Nanobody mutants against a Bacteroidota nuclear transport factor 2 family protein

Target, a nuclear transport factor 2 family protein from Bacteroidota: MNMYKTESEKIQEVIELYFTGLYKGKKELLEEAFHQKMQLFGDINGEPYYREVGDFLDGVAKRESPESLGEDFRMKILSLEILGNIAVTKLHVPMFEFNYFDYLLLHKINGKWTVVSKSFIHFEN

Starting binder, a nanobody (VHH): QVQLQESGGGLVQAGGSLRLSCTTSGFTMDDSTLSWFRQAPGEEREFVGAILGPYGYTDYADSVKGRFTISRDNAKNTFYLQMNSLKTEDTAVYYCAAVNLGFGFTKNPFLYEYWGQGTQVTVSS

The two are predicted to dock like this:
Amino acid sequence: MNMYKTESEKIQEVIELYFTGLYKGKKELLEEAFHQKMQLFGDINGEPYYREVGDFLDGVAKRESPESLGEDFRMKILSLEILGNIAVTKLHVPMFEFNYFDYLLLHKINGKWTVVSKSFIHFEN
Amino acid sequence: QVQLQESGGGLVQAGGSLRLSCTTSGFTMDDSTLSWFRQAPGEEREFVGAILGPYGYTDYADSVKGRFTISRDNAKNTFYLQMNSLKTEDTAVYYCAAVNLGFGFTKNPFLYEYWGQGTQVTVSS
Repeated sequence: MNMYKTESEKIQEVIELYFTGLYKGKKELLEEAFHQKMQLFGDINGEPYYREVGDFLDGVAKRESPESLGEDFRMKILSLEILGNIAVTKLHVPMFEFNYFDYLLLHKINGKWTVVSKSFIHFEN
Repeated sequence: QVQLQESGGGLVQAGGSLRLSCTTSGFTMDDSTLSWFRQAPGEEREFVGAILGPYGYTDYADSVKGRFTISRDNAKNTFYLQMNSLKTEDTAVYYCAAVNLGFGFTKNPFLYEYWGQGTQVTVSS
């Protein structure tokens, strides 16, 4: 039996914190997944989107969550590529009547994988 | 403290025009989806239209397309609903609302964070 986690499994645990944080509206789970200096950019219907990580987290805590709205959990990993202490993952994040697609960049810092960048777009369902 | 306040409601004859204003404070309009909703007695709030982001893209409910126009003036912290060719079925309390730009053109009133108190529009035959 393999008693130790691979780097891929460690990153998937961070992504699970990210998914659960979004789905349940729990900013403390997102805080555990994110670097405190994380950069968050997006494209929303052709509009540029930028938020400081703290403002994004406050928004998650303030709004109705997908879970509280009765939505099914349908978030999944599309791809994960690891190169030493950096990684990129592409995610499908269906929520709020939209299909969000997230590209996350991660770094391994002091033995811990953390999200340092998010770039996203959404499309209508 | 975020505040939204509608003004400009009143009584108007069918076929007439009316312009509603929503004065905002405590947030950045370019970082937001800015919407108008309306509610007739005994009905649920329904989406009328929205303007979003720094580029100011708009979308409207089918029932008002071609008759209503949303605009904004960032210098005055105000956005508007220009209502032309009014019909008796347009009679309702009109509300302005705001939410984080990341929600795009959401029509779901439960996702909107901030609401005005409403202004009555009555269209007589």

Residues were numbered sequentially along each chain, not by an antibody scheme. All structures were computer models, and all effects on binding were predicted from them rather than measured.

One side of the site comprised the target's strand and loop residues from I44 to R51. There the binder's CDR2 gathered around target E47, making hydrogen bonds that involved the backbone, while D31 in CDR1 paired with target R51. CDR3 reached from this segment to target K62 and R63 and to the target's aromatic residues F96, F98 and Y100. Each mutant was built on the running best and compared with it.

F110R, applied to the starting binder, yielded a tighter predicted binder of the target. In CDR3, F110 had made no lasting contact, whereas arginine formed a salt bridge with target E64 and rested against target L69. Its long, positively charged side chain probably suited a patch where an acid lay near a hydrophobic residue. This mutant became the running best.

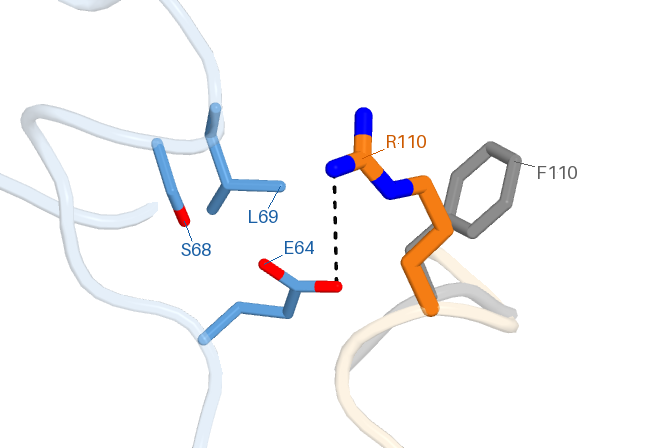
F110R beside target E64, S68 and L69, with the old side chain in gray, the new one in orange and target residues in blue. These views use one predicted model apiece and draw its polar contacts as dashes; the text counts only contacts that most of the models share.

With L52M/Y55L, the binder was predicted to hold the target less firmly. In CDR2, methionine extended the contacts of position 52 from target E47 to I44 and N45 as well, and L55 kept the tyrosine's contacts with target E47 and P48. Binder L101, however, lost touch with target I44. Methionine may have displaced it, or the aromatic ring at 55 may have been missed.

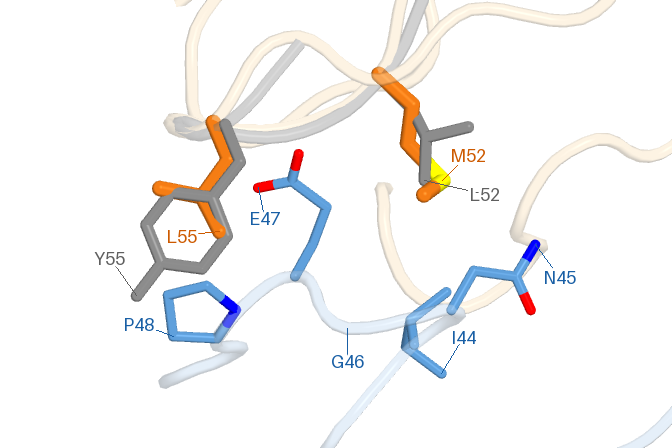
L52M and Y55L beside target I44, N45, G46, E47 and P48.

The modelled interaction made by the Y55G variant lost strength against the running best. Glycine kept the backbone hydrogen bond to target E47 but gave up the ring's packing against E47 and P48. Binder P54 also lost target P48, binder Y57 its hydrogen bond to E47, and binder L101 target I44. The tyrosine thus appeared to steady its neighbours as well as cover the target.

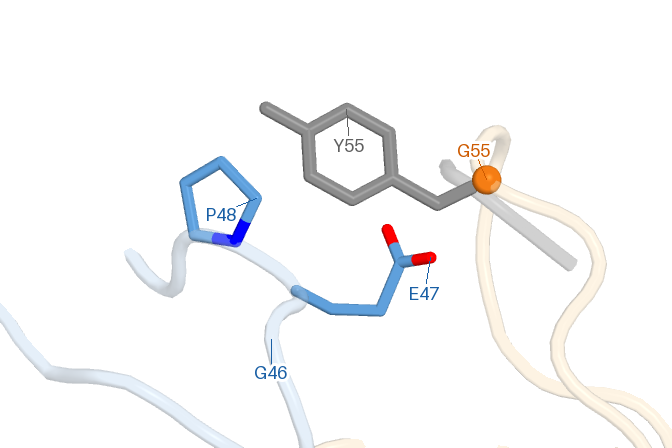
Y55G beside target G46, E47 and P48.

G53R/N100R yielded a far looser binder in the prediction. Binder G53 in CDR2 had only grazed target E47, and binder N100 in CDR3 had grazed target Y49 and R51. The mutant could not be placed reliably, leaving its contacts unknown. Arginine may have crowded CDR2 at position 53 or repelled target R51 from position 100.

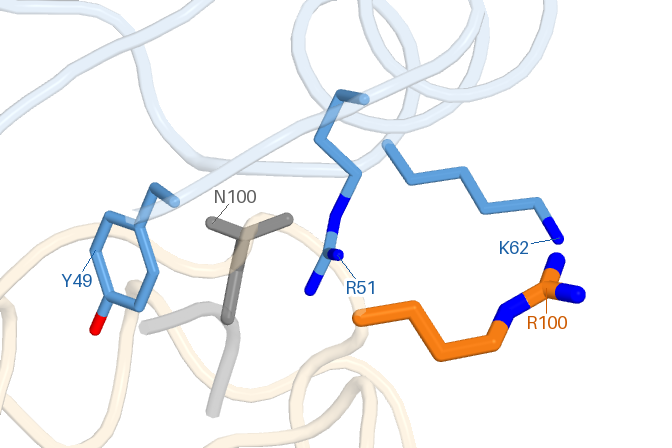
N100R beside target Y49, R51 and K62.

With R110H/L111F, the binder was expected to hold the target much less firmly. Binder R110 had supplied the salt bridge to target E64, and L111 had leaned on target F96. No dependable structure emerged for the mutant complex. Histidine, shorter and mostly uncharged, would be a poor partner for E64, although the bulkier ring at 111 could also have contributed.

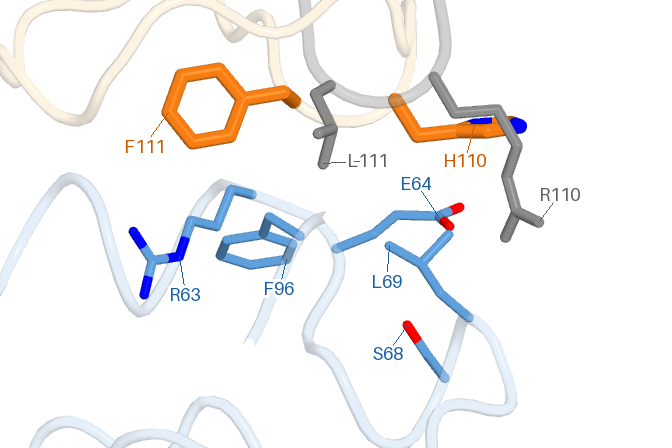
R110H and L111F beside target R63, E64, S68, L69 and F96.

The computed interaction of the Y57Q/N108Y variant lost a great deal of strength against the running best. Binder Y57 had covered target N45, G46 and E47, with a backbone hydrogen bond to E47, while N108 in CDR3 lay at the fringe of target L69 and E97. The mutant's binding mode was uncertain, so removing one ring could not be distinguished from adding the other as the cause.

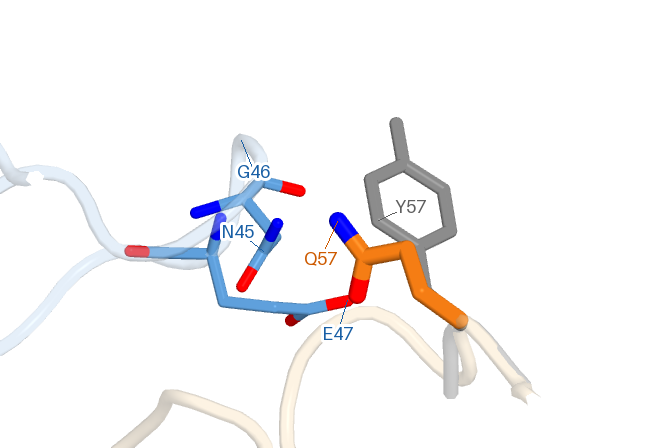
Y57Q, overlaid on the earlier design's pose, beside target N45, G46 and E47.

G102N, applied to the running best, yielded a looser predicted binder. This CDR3 glycine had made a backbone hydrogen bond to target Y100. Asparagine lost that bond and only brushed target Y49 and R63, and binder L101 lost its contact with target E47. The loop probably needed the small size or conformational freedom of glycine to bring its backbone to Y100.

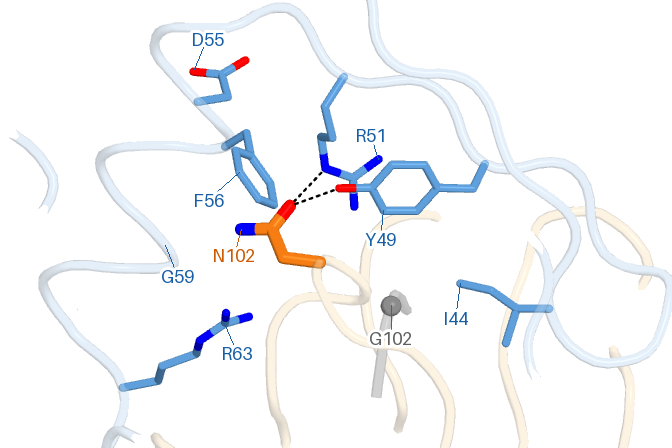
G102N among target I44, Y49, R51, D55, F56, G59 and R63.

With D31E/R110N, the modelled binder held the target far less firmly. Binder D31 had lain against target R51 and shared a backbone hydrogen bond with it, while R110 had engaged target E64 and L69. The new contacts could not be established. D31E preserved the charge, whereas R110N removed both charge and reach, making it the likelier cause, though neither was tested alone.

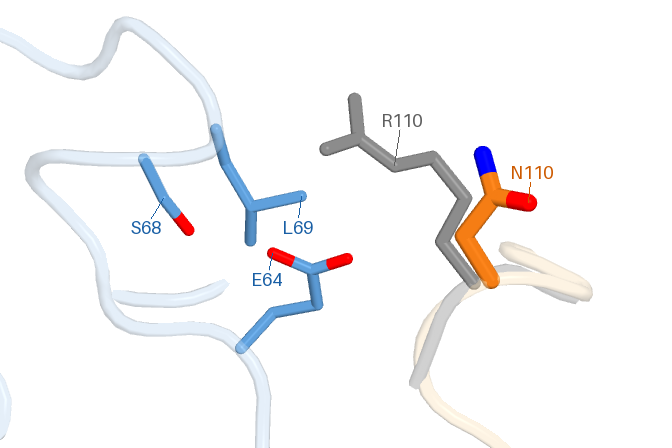
R110N, overlaid on the earlier design's pose, beside target E64, S68 and L69.

The interaction made by the L52H/G56N variant was predicted to be much weaker than that of the running best. Both original CDR2 residues had met target E47, L52 through packing and G56 through a backbone hydrogen bond. The mutant had no trustworthy placement. A polar ring at 52, a new side chain at 56, or both may have disturbed the loop's close fit.

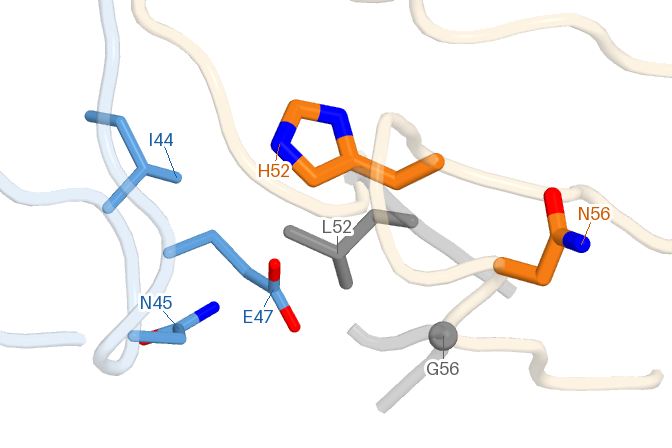
L52H and G56N beside target I44, N45 and E47.

P54N/G56M yielded what was computed to be a far looser binder. Binder P54 had sat against target E47 and P48, near the hydrogen bond made by G56, and the altered complex was too uncertain to interpret. Both mutants that replaced G56 fared very poorly, consistent with a need for glycine there, but each carried a second mutation, here the loss of a rigid proline.

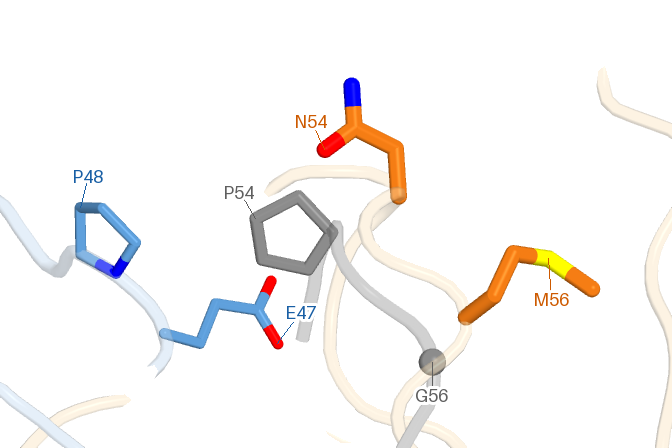
P54N and G56M beside target E47 and P48.

With S32R/Y57T, the binder was predicted to hold the target more firmly. Threonine gave up the tyrosine's contacts with target N45 and G46, but kept the packing and backbone hydrogen bond at target E47 and added another hydrogen bond to it. A short hydroxyl side chain plausibly suited this glutamate. In CDR1, S32 had made no stable contact, and R32 brought a like charge near target R51, while binder L101 lost target I44 and E47. The contacts therefore pointed to T57 as the benefit, without isolating it. Both mutations were carried forward alongside F110R.

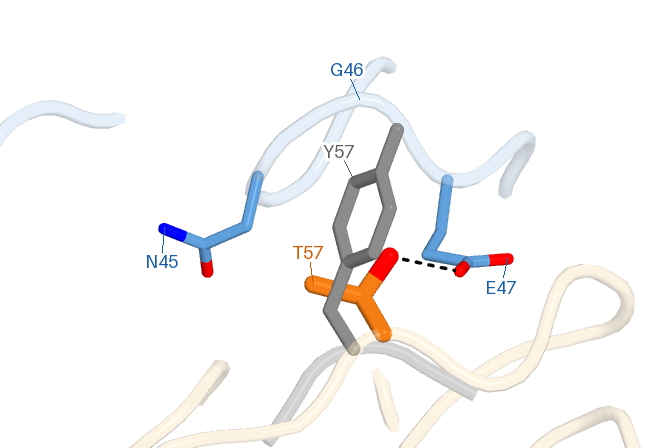
Y57T beside target N45, G46 and E47.

The modelled interaction of the N100D/F103M variant gained strength over the running best. Where binder N100 had scarcely reached the target, D100 formed a salt bridge with target R51 and both packed against and hydrogen-bonded to target Y49. M103 kept the phenylalanine's contacts with target R63 and F96. Elsewhere, binder L101 regained target E47, binder L111 reached target L69, and binder Y114 hydrogen-bonded to target K62. The new charge pair offered the simplest explanation, although methionine may have helped CDR3 settle. This mutant became the running best.

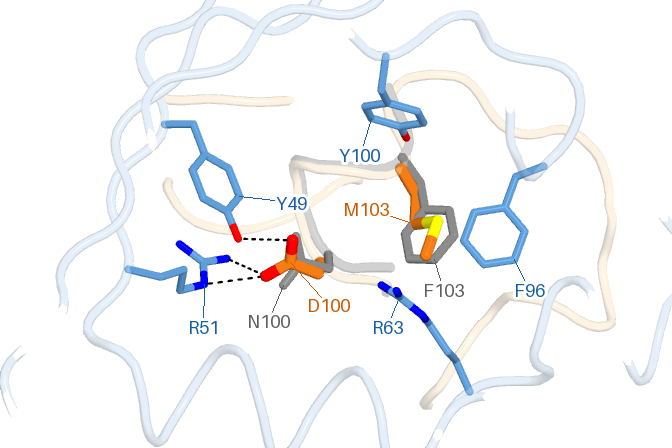
N100D and F103M beside target Y49, R51, R63, F96 and Y100.

L52V/R110K, applied to this binder, yielded a looser predicted binder. The shorter valine retained little of the leucine's contact with target E47. Lysine still touched target L69 but lost the salt bridge to target E64, and binder L111 slipped off L69. Positive charge alone seemed insufficient to maintain that bridge, which may have required the reach and broad charged group of arginine.

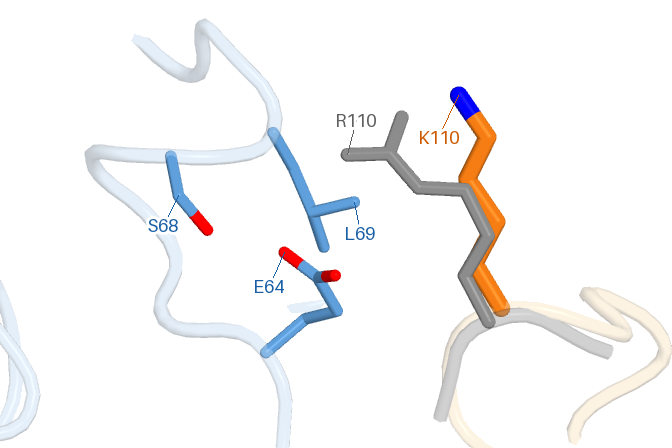
R110K beside target E64, S68 and L69.

With L111W, the binder was expected to hold the target less firmly. Tryptophan kept the leucine's contacts with target L69 and F96 and added target E71, so the contacts alone did not explain the loss. The large, rigid ring may have fitted less comfortably than leucine.

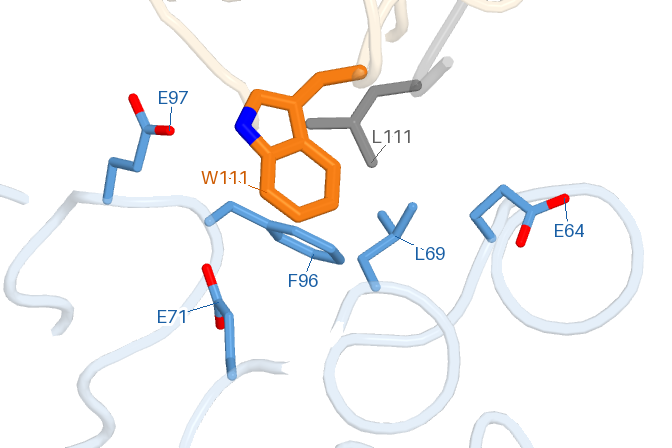
L111W beside target E64, L69, E71, F96 and E97.

The computed interaction of the L101W/L111M variant fell far below the strength of the running best. Binder L101 had nestled among target I44, E47 and Y49, and L111 against target L69 and F96. No reliable arrangement was found for the mutant. Tryptophan may have been too large for the space at 101, though a cost from M111 could not be excluded.

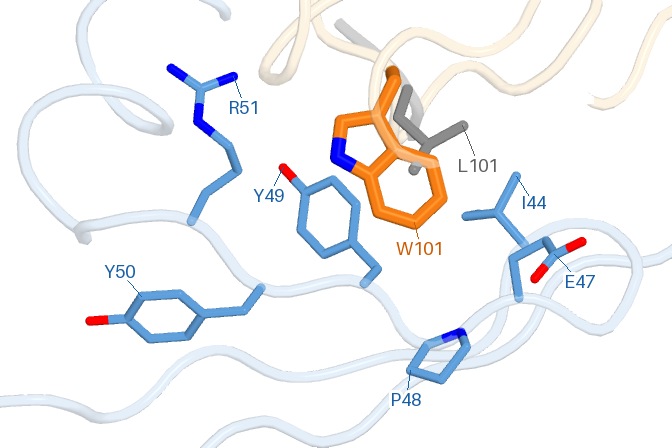
L101W beside target I44, E47, P48, Y49, Y50 and R51.

P54V yielded a binder predicted to be roughly equivalent to the running best. Valine kept the contact with target P48 and exchanged the proline's packing on target E47 for a backbone hydrogen bond, while binder L101 lost its contact with E47. Another compact nonpolar residue thus appeared acceptable here. The mutation was not carried forward.

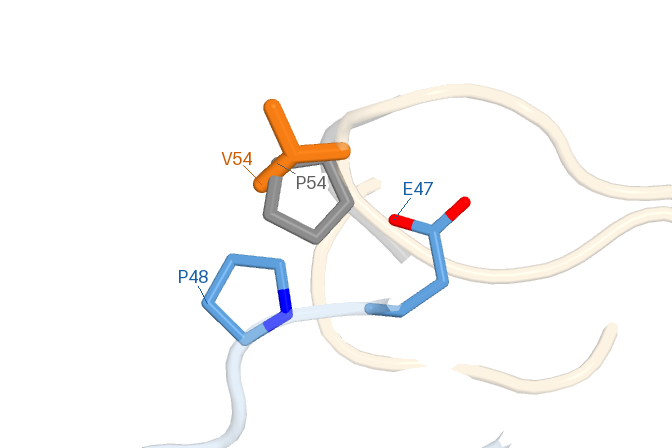
P54V beside target E47 and P48.

With G53K/M103Y, the modelled binder held the target much less firmly. K53 pressed against target E47, which glycine had hardly touched, and Y103 kept the contacts with target R63 and F96 while adding a hydrogen bond to R63. However, binder P54 lost both target E47 and P48, and binder Y55 lost its backbone hydrogen bond to E47. These losses next to position 53 suggested that a long side chain there distorted CDR2, as the G53R mutant had also hinted, although neither substitution was tested alone.

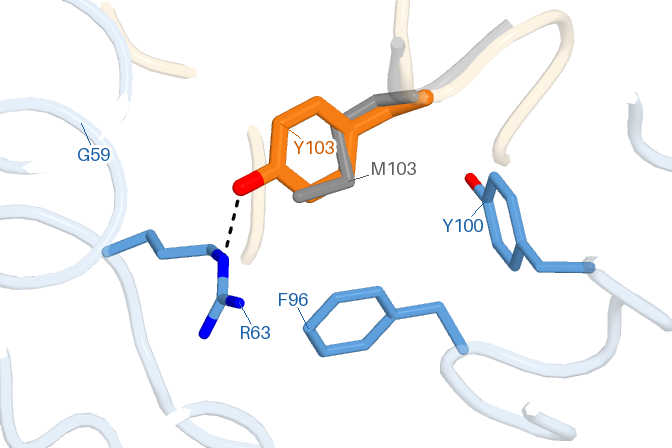
M103Y beside target G59, R63, F96 and Y100.

The interaction made by the M103W variant kept about the predicted strength of the running best. Tryptophan stayed on target F96 but traded target R63 for M95, and binder L101 lost its contact with target E47. Position 103 seemed to accommodate hydrophobic side chains of different sizes. Methionine was retained.

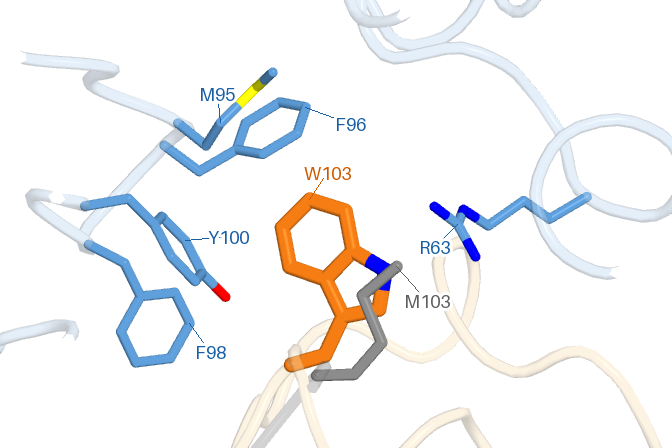
M103W beside target R63, M95, F96, F98 and Y100.

The best design overall carried S32R/Y57T/N100D/F103M/F110R and was predicted, with a confidently modelled interface, to bind far better than the starting binder.

Its sequence was: QVQLQESGGGLVQAGGSLRLSCTTSGFTMDDRTLSWFRQAPGEEREFVGAILGPYGTTDYADSVKGRFTISRDNAKNTFYLQMNSLKTEDTAVYYCAAVDLGMGFTKNPRLYEYWGQGTQVTVSS

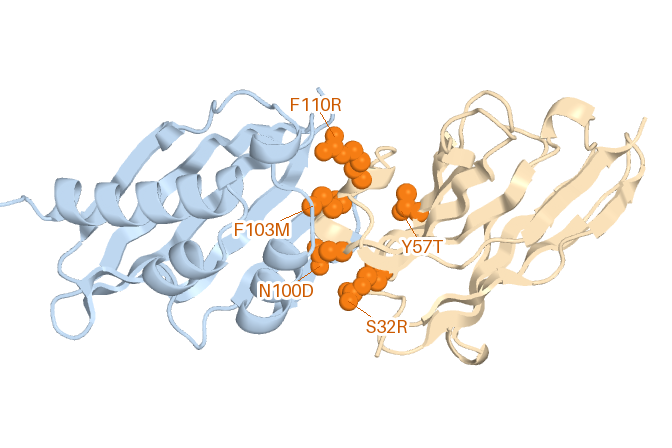
The final complex, with the target in pale blue, the binder in pale orange and side chains that differ from the start as orange spheres.

Taken together, the predictions favored a binder that complemented the target's E47, R51 and E64. Target E64 was best met by arginine at binder position 110, and target R51 by aspartates at 31 and 100, the latter also engaging target Y49. Target E47 was held by a closely fitted CDR2 with leucine at 52, glycines at 53 and 56, proline or valine at 54, tyrosine at 55 and threonine at 57. Several of these preferences rested on paired mutations, and binder R32 had no evident benefit of its own.

Around these polar contacts, the predictions favored leucines at binder positions 101 and 111, glycine at 102 for the backbone bond to target Y100, and a hydrophobic residue such as methionine or tryptophan at 103 against target F96. They argued against giving side chains to the interface glycines, removing the ring at 55, placing large aromatics at 101 or 111, putting a positive charge at 100, or replacing the arginine at 110, even with lysine.